A tyrosine sits midway along one strand of the site, with leucines on a neighbouring strand and glutamates around the margins. The target is a YolD-like family protein from a Clostridiaceae bacterium, possibly just one domain of it, and the binder is an antibody Fv. Every structure here is computed, as is every verdict on whether binding rises, falls or holds.

Target: MKLERLITKGVQQNIPIEIQILLWNMQNKLRKQQKEINYLQVYRLEAIQKHLQLIEHTAEQPFYQMSYYCVVENAVTEKVYIIETDYHTKLVETMLLASEY

Starting Fv: VH: QVQLQESGPGLVKPSETLSLTCTVSGYSISSRYFWGWIRQPPGKGLEWIGSILYKEDTLYNPSLKTRVTISVDTSKNQFSLKLSSVTAADTAVYYCARRPFENPEEAFMFKIEFQIWGQGTMVTVSS VL: QSALTQPPSASGSPGQSVTISCTGTSSNSRGLYFISWYQQHPGKAPKLMIYEVTFRASGVPDRFSGSKSGNTASLTVSGLQAEDEADYYCSSFVRSFEYVFGGGTKLTVL

Folding the sequences together gives this model.
């Protein structure tokens, strides 16, 4: 099954590319650690300082929790989802702001 | 191996400025970094003073914020603590410490804990 | 956030288990996800034992374990040995700008 990854306009405009890459890498870690994952993955982004980013990744069923502090160029405070949609011939993960859900 | 060593005067007079340097070996601080200062008064618990990270962004303990400056000298591979207007309450062992890297592919992604510590240096504030 | 509260002392005999608590305020459950535990022998720098509530730092024996329930994180030392006699500090990074240590627990091995 083919995996495709998309971002919304809100993500493109509000989430720096460096942080988008970090979120995709955290999503990759999740898929390596769990055979089954929730369709909804929650990423809470908190700017502690301009260059200090907290990223808190959670999901409910199955439970997952992982957090990182990252040194970045521009930290942001946002709530971001990665949502899985199964189109039978492909699997699509879409990164979007929680406000766009 | 990354090693940290504190240096500076062991005795400081009241109202003066305490000044300490942490020398880092085995790792270059010319890129992204996260370094901290922690102190421990004799017979008392640990107190975080502050931290310095990439592009000299700083985090300070609010109780000390008005008196604390942390700086980095990348050319000497050192970072420093200055604590102004000291009193006897500032008598403590002072530690410098570093946070570990969590993932080599994402070298700037790390946990918040301090894994690598210096030996500590005692600073006494006394006339 | 708020101070982390630890009992000032704990004790146990060799081979027994001892649990040290670390209690934060009820207002920040996310703070407890970042609880770390440090061991400190007299005259030595602190050593990281547990991070993110449950994970052992490299080289730490599995008789050291961490957990949480509500606003309280716990460090459990099983199979107590003489070298476990030390001060133990919990710590957390509170969200706005602060790294906080608990007051410390002196563990005595009887």

Numbering runs sequentially along each chain, not by an antibody scheme. Binder residues are marked heavy or light. Each mutant is built on and compared with the reference, the best design so far.

## Mutant 1: light Tyr33 to Phe

Light Tyr33, in CDR-L1, rests against target Gln65. The Phe variant is predicted to bind about as well as the reference, which stays. The ring still meets Gln65, so the hydroxyl appears dispensable.

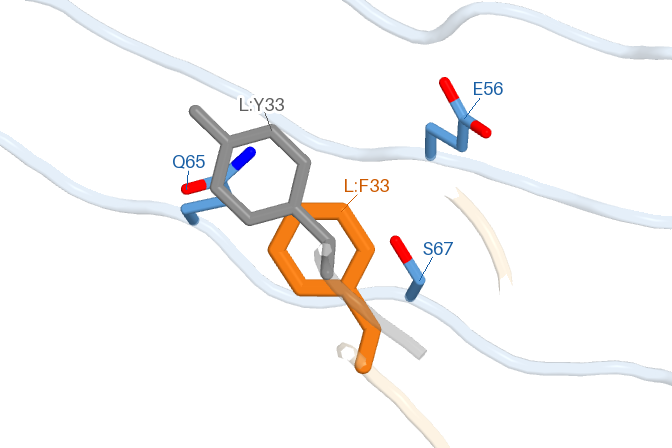
Light Tyr33 to Phe near target Glu56, Gln65 and Ser67, with the old side chain gray, the new one orange and the target blue. Here and below, any dashes link polar atoms that lie close in one sampled model; the text counts only contacts that most of the models share.

## Mutant 2: heavy Phe110 to Val

Heavy Phe110, in CDR-H3, lies along target Tyr69, Cys70 and Val71 and forms a backbone hydrogen bond with Tyr69. The change is expected to be neutral for binding and is not kept. Val only grazes Tyr69 and Cys70, which suggests that the ring contributes less than its contacts imply.

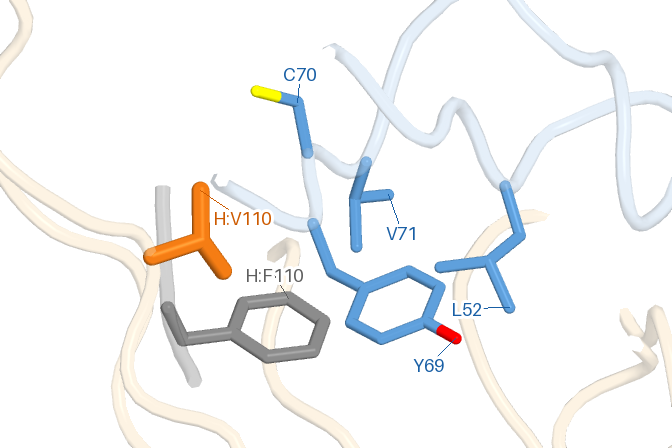
Heavy Phe110 to Val beside target Leu52, Tyr69, Cys70 and Val71.

## Mutant 3: heavy Asp57 to Gly, heavy Phe108 to Tyr

Heavy Asp57, in CDR-H2, hydrogen-bonds to target Gln49 and the backbone of Lys50 and His51. Heavy Phe108, in CDR-H3, pairs its backbone with target Val71. Together the changes are predicted to make a looser binder, and are dropped. No reliable pose emerges. Gly cannot replace the carboxylate's hydrogen bonds, but either change could be responsible.

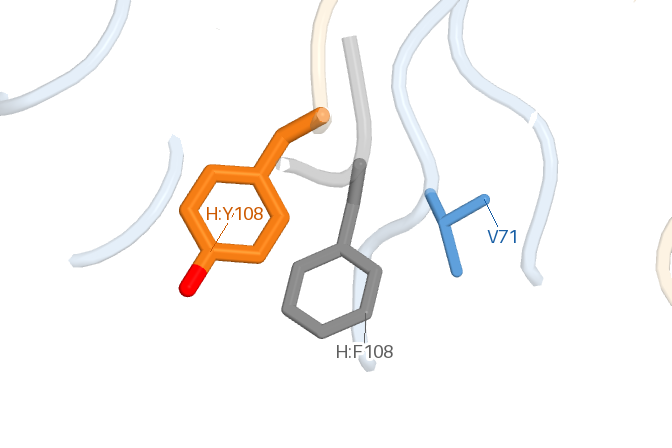
Heavy Phe108 to Tyr beside target Val71.

## Mutant 4: heavy Arg32 to Ile, light Arg95 to Asn

Heavy Arg32, in CDR-H1, forms salt bridges with target Glu18 and Glu73 and also holds Val71. Light Arg95, in CDR-L3, pairs with target Glu46. The predicted interaction is weakened, and the reference stands. The model cannot place this mutant with confidence. Losing positive charge opposite the glutamates is a plausible cause, though neither arginine can be singled out.

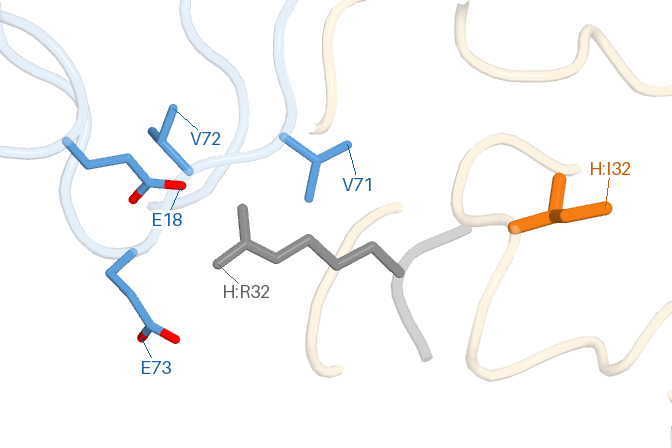
Heavy Arg32 to Ile, laid onto the earlier pose, near target Glu18, Val71, Val72 and Glu73.

## Mutant 5: heavy Leu59 to Phe, light Tyr33 to Gln

Heavy Leu59, in CDR-H2, leans on target Gln49, and light Tyr33 on target Gln65. This variant is predicted to be a stronger binder and becomes the reference. Heavy Phe59 keeps Gln49 and reaches target Leu52, while light Gln33 just brushes target Ser67. Nearby, heavy Glu56 gains a salt bridge to target Lys50 as heavy Lys55 loses its own to Glu73. The larger ring may help by covering a hydrophobic side chain, but the changes are not tested separately.

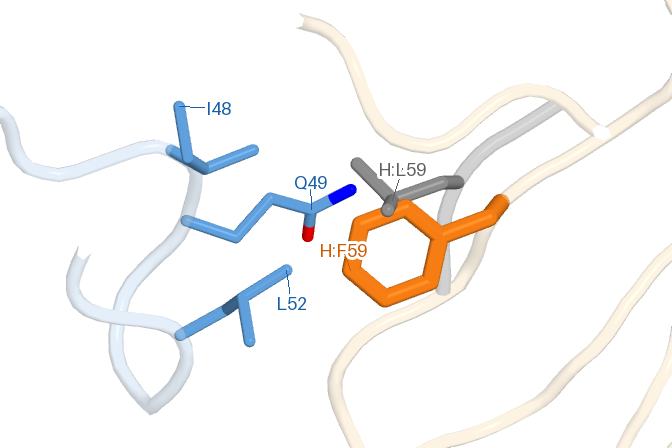
Heavy Leu59 to Phe beside target Ile48, Gln49 and Leu52.

## Mutant 6: light Arg30 to Phe

Light Arg30, in CDR-L1, forms a salt bridge with target Glu56. The Phe variant is predicted to bind more avidly than the reference, and replaces it. The new ring settles against target Leu54 and Tyr69. This is a lone change, so the gain belongs to it: burying that leucine and tyrosine is probably worth more than the charge pair.

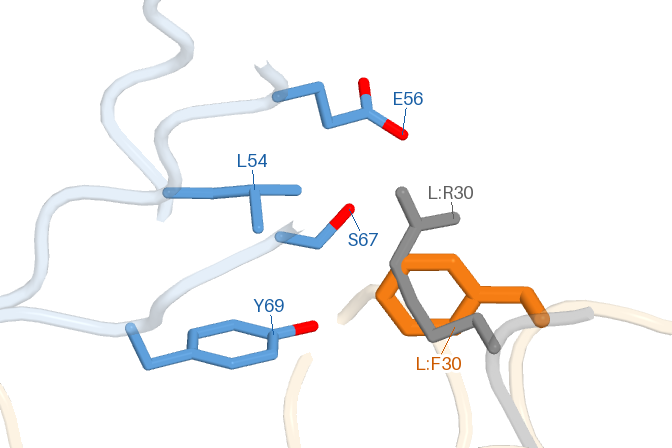
Light Arg30 to Phe among target Leu54, Glu56, Ser67 and Tyr69.

## Mutant 7: heavy Asp57 to Glu, heavy Phe108 to Tyr

Heavy Asp57 touches target Gln49 and bonds to the backbone of Lys50 and His51. Heavy Phe108 now contacts target Glu18 and Leu22 as well as the Val71 backbone. The pair is computed to be detrimental to binding and is set aside. Glu preserves the contacts of Asp, though heavy Glu56 loses target Lys50. Tyr keeps the backbone bond but leaves Glu18 and Leu22. Its hydroxyl may fit poorly near the leucine, an idea consistent with mutant 3 but not isolated.

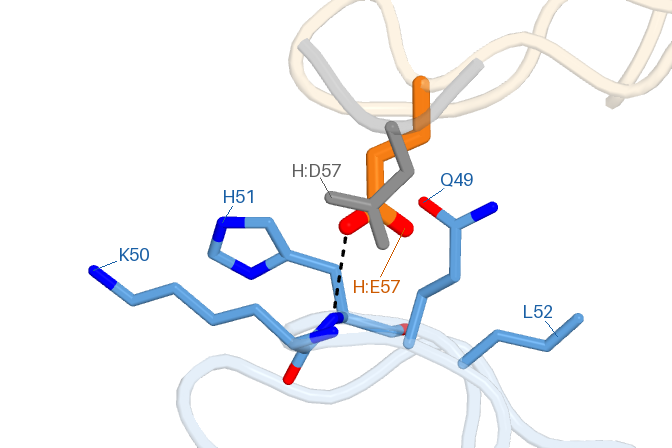
Heavy Asp57 to Glu beside target Gln49, Lys50, His51 and Leu52.

## Mutant 8: heavy Lys55 to Arg, heavy Asp57 to Glu

Heavy Lys55, in CDR-H2, has no lasting target contact in the reference, while heavy Asp57 holds the target loop at Lys50 and His51. These changes are expected to loosen binding and are not kept. Arg finds no partner, and Glu again reproduces the contacts of Asp. Heavy Leu53 slips off target Leu52 and heavy Glu56 loses target Lys50, so CDR-H2 may be shifting. The altered residues' own contacts do not explain the loss.

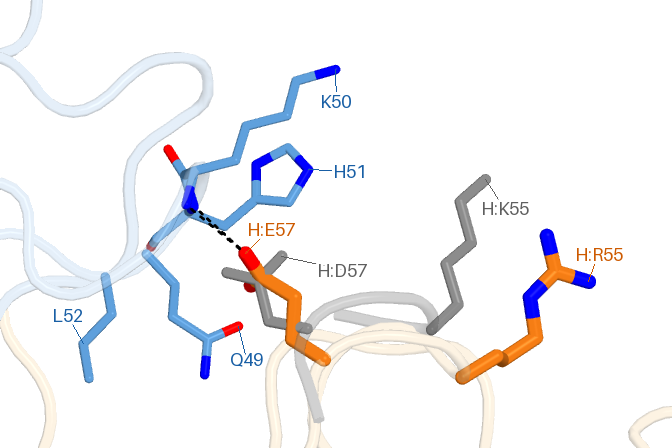
Heavy Lys55 to Arg and heavy Asp57 to Glu near target Gln49, Lys50, His51 and Leu52.

## Mutant 9: heavy Pro104 to Val, heavy Phe110 to Val

Heavy Pro104, in CDR-H3, makes no steady contact, and heavy Phe110 rests on target Cys70 and Val71. The modelled interaction is preserved, and the reference stays. Neither valine engages the target consistently, and heavy Met109 leaves target Leu22 and Met26. As in mutant 2, this packing seems expendable.

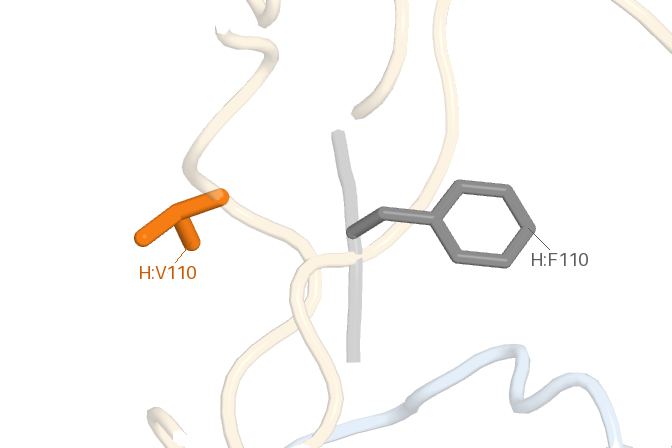
Heavy Phe110 to Val, with the old binder laid onto the new pose and no target residue close enough to draw.

## Mutant 10: heavy Arg32 to Gly, heavy Phe110 to Val

Heavy Arg32 bridges to target Glu18 and Glu73 and bonds to the Val71 backbone, while heavy Phe110 touches Cys70 and Val71. This variant is expected to be a weaker binder and is dropped. Gly has no lasting contact, and heavy Tyr54 lets go of target Glu73. Val here lies along target Tyr69, Cys70 and Val71. Since Val is tolerated in mutants 2 and 9, losing the arginine is the likelier cause.

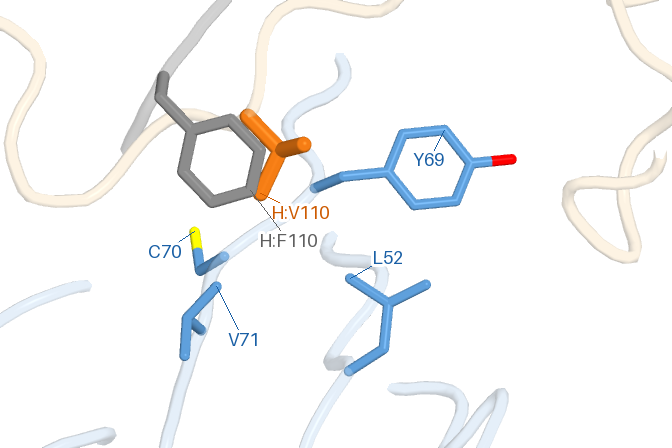
Heavy Phe110 to Val beside target Leu52, Tyr69, Cys70 and Val71.

## Mutant 11: heavy Phe59 to Gly, light Phe30 to Ile

Heavy Phe59 covers target Gln49 and Leu52, and light Phe30 covers target Leu54 and Tyr69. The variant is predicted to bind far less avidly, so both rings stay. Gly offers no contact, and Ile only skims target Glu56, Ser67 and Tyr69. Light Arg95 and Phe97 also lose Tyr69. Uncovering the hydrophobic strand surface probably explains the drop, with each change's share unknown.

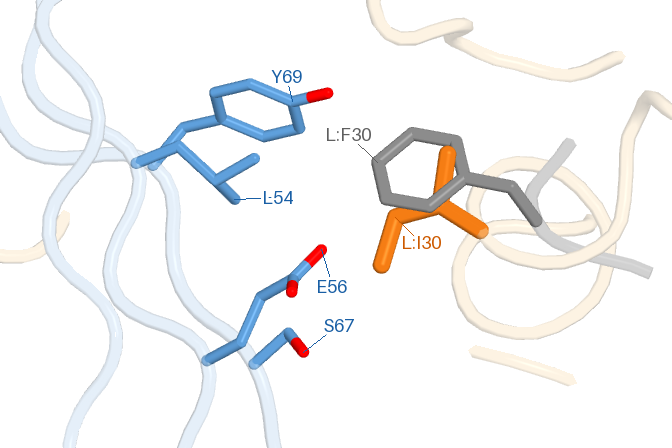
Light Phe30 to Ile among target Leu54, Glu56, Ser67 and Tyr69.

## Mutant 12: light Phe30 to Val, light Arg95 to Tyr

Light Phe30 sits on target Leu54 and Tyr69. Light Arg95 now forms salt bridges with target Glu46 and Glu56, lies across Leu54 and bonds through its backbone to Tyr69. The changes are expected to be very detrimental to binding and are discarded. Val scarcely reaches Tyr69, and the new Tyr keeps only Glu46, through packing and a hydrogen bond. Neither covers Leu54 and the positive charge is gone, so both may contribute.

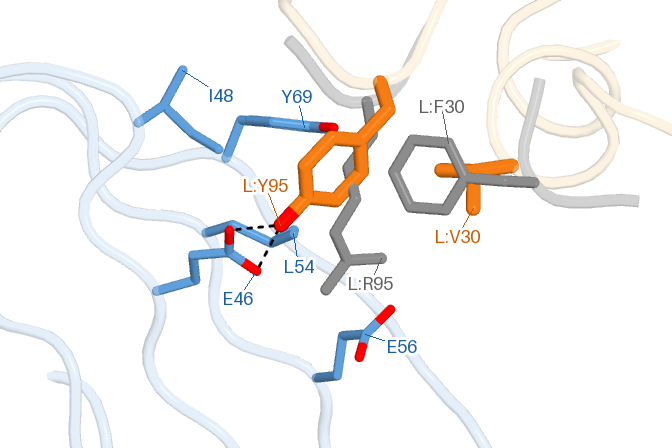
Light Phe30 to Val and light Arg95 to Tyr among target Glu46, Ile48, Leu54, Glu56 and Tyr69.

## Mutant 13: light Ile35 to Val

Light Ile35, in CDR-L1, has no steady contact with the target. The change is predicted to make the binder neither tighter nor looser, and is not kept. Val also stays clear of the target, so the missing methyl group presumably matters little.

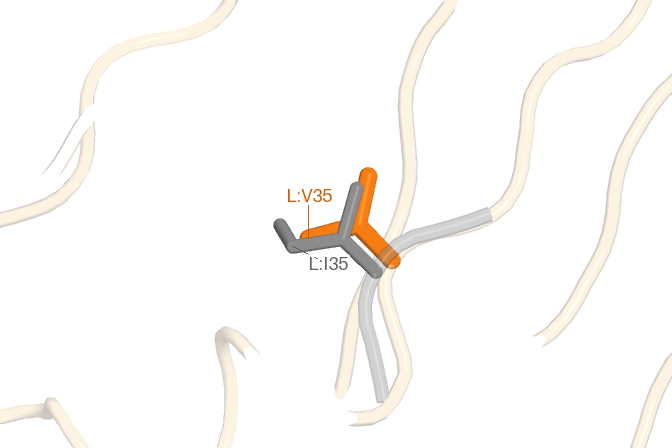
Light Ile35 to Val, with no target residue near enough to draw.

## Mutant 14: heavy Leu53 to Phe, heavy Glu106 to Tyr

Heavy Leu53, in CDR-H2, fits against target His51, Leu52 and Val71. Heavy Glu106, in CDR-H3, pairs with Lys29 on a target helix. The computed interaction is greatly weakened, and the reference stands. Phe retains only Val71, Tyr finds no steady partner, and heavy Arg32 loses target Glu18. The ring may be too bulky for this niche, but the lost salt bridge to Lys29 could matter as much.

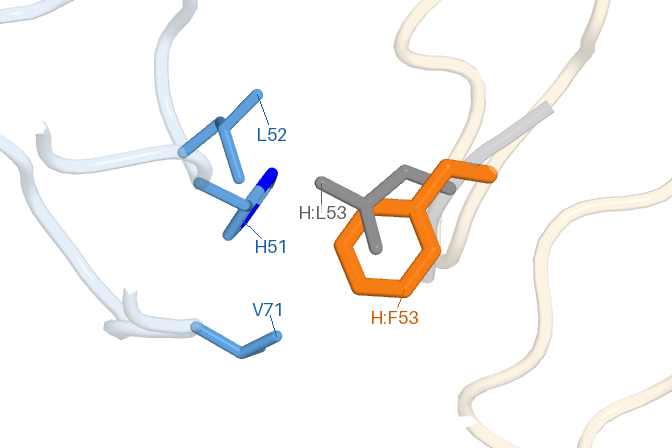
Heavy Leu53 to Phe beside target His51, Leu52 and Val71.

## Mutant 15: heavy Asp57 to Glu, light Phe93 to Val

Heavy Asp57 touches target Gln49 and bonds to the backbone of Lys50 and His51. Light Phe93, in CDR-L3, rests on target Tyr69. This variant is predicted to be a stronger binder and becomes the reference. Glu keeps the same contacts, and Val hardly meets Tyr69. Heavy Lys55 regains its salt bridge with target Glu73, while heavy Arg32 gives up Glu18 and Glu73. These contacts do not clearly explain the gain. The same Glu appears in the predicted losses of mutants 7 and 8, so its effect may depend on the accompanying change.

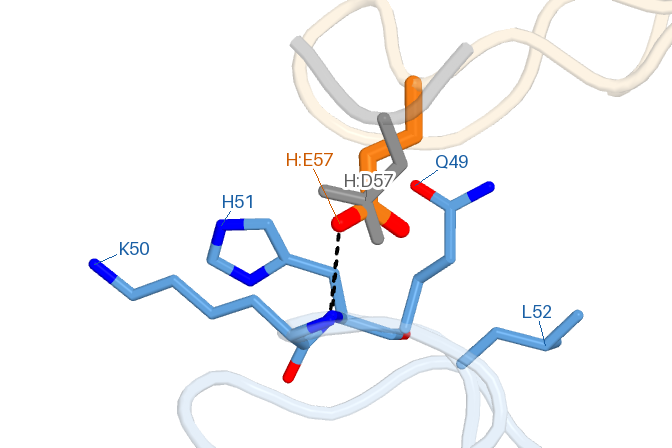
Heavy Asp57 to Glu beside target Gln49, Lys50, His51 and Leu52.

## The final design

Mutant 15 is the best overall, with a confidently modelled interface and far better predicted binding than the start. It carries heavy Glu57 and Phe59 with light Phe30, Gln33 and Val93.

Final Fv: VH: QVQLQESGPGLVKPSETLSLTCTVSGYSISSRYFWGWIRQPPGKGLEWIGSILYKEETFYNPSLKTRVTISVDTSKNQFSLKLSSVTAADTAVYYCARRPFENPEEAFMFKIEFQIWGQGTMVTVSS VL: QSALTQPPSASGSPGQSVTISCTGTSSNSFGLQFISWYQQHPGKAPKLMIYEVTFRASGVPDRFSGSKSGNTASLTVSGLQAEDEADYYCSSVVRSFEYVFGGGTKLTVL

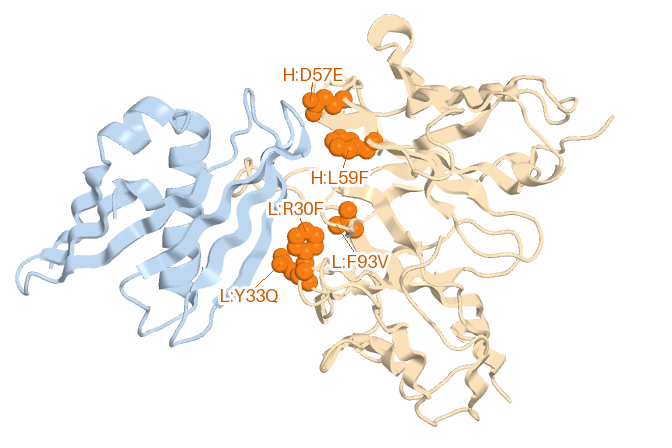
The final complex, with the target pale blue, the binder pale orange and side chains that differ from the start as orange spheres.

## What the target wants

The predictions favor aromatic cover over target Leu52, Leu54 and Tyr69. The clearest case is Phe at light 30, supported by heavy Phe59 and light Phe97. They also favor Arg at light 95, opposite target Glu46 and Glu56, and a carboxylate at heavy 57 for the backbone of target Lys50 and His51. Heavy Tyr54 and Lys55 meet target Glu73 in the final model. Heavy Arg32 seems worth keeping, although its salt bridges are absent there.

Extra bulk is not favored everywhere: heavy 110 tolerates Val, light 33 accepts Phe or Gln, and the best design has Val at light 93. The predictions disfavor Ile or Val at light 30, Gly at heavy 57 or 59, removal of heavy Arg32 or light Arg95, Tyr at heavy 108, and Phe at heavy 53 with Tyr at heavy 106. All these warnings come from paired changes, so each is provisional for any single position.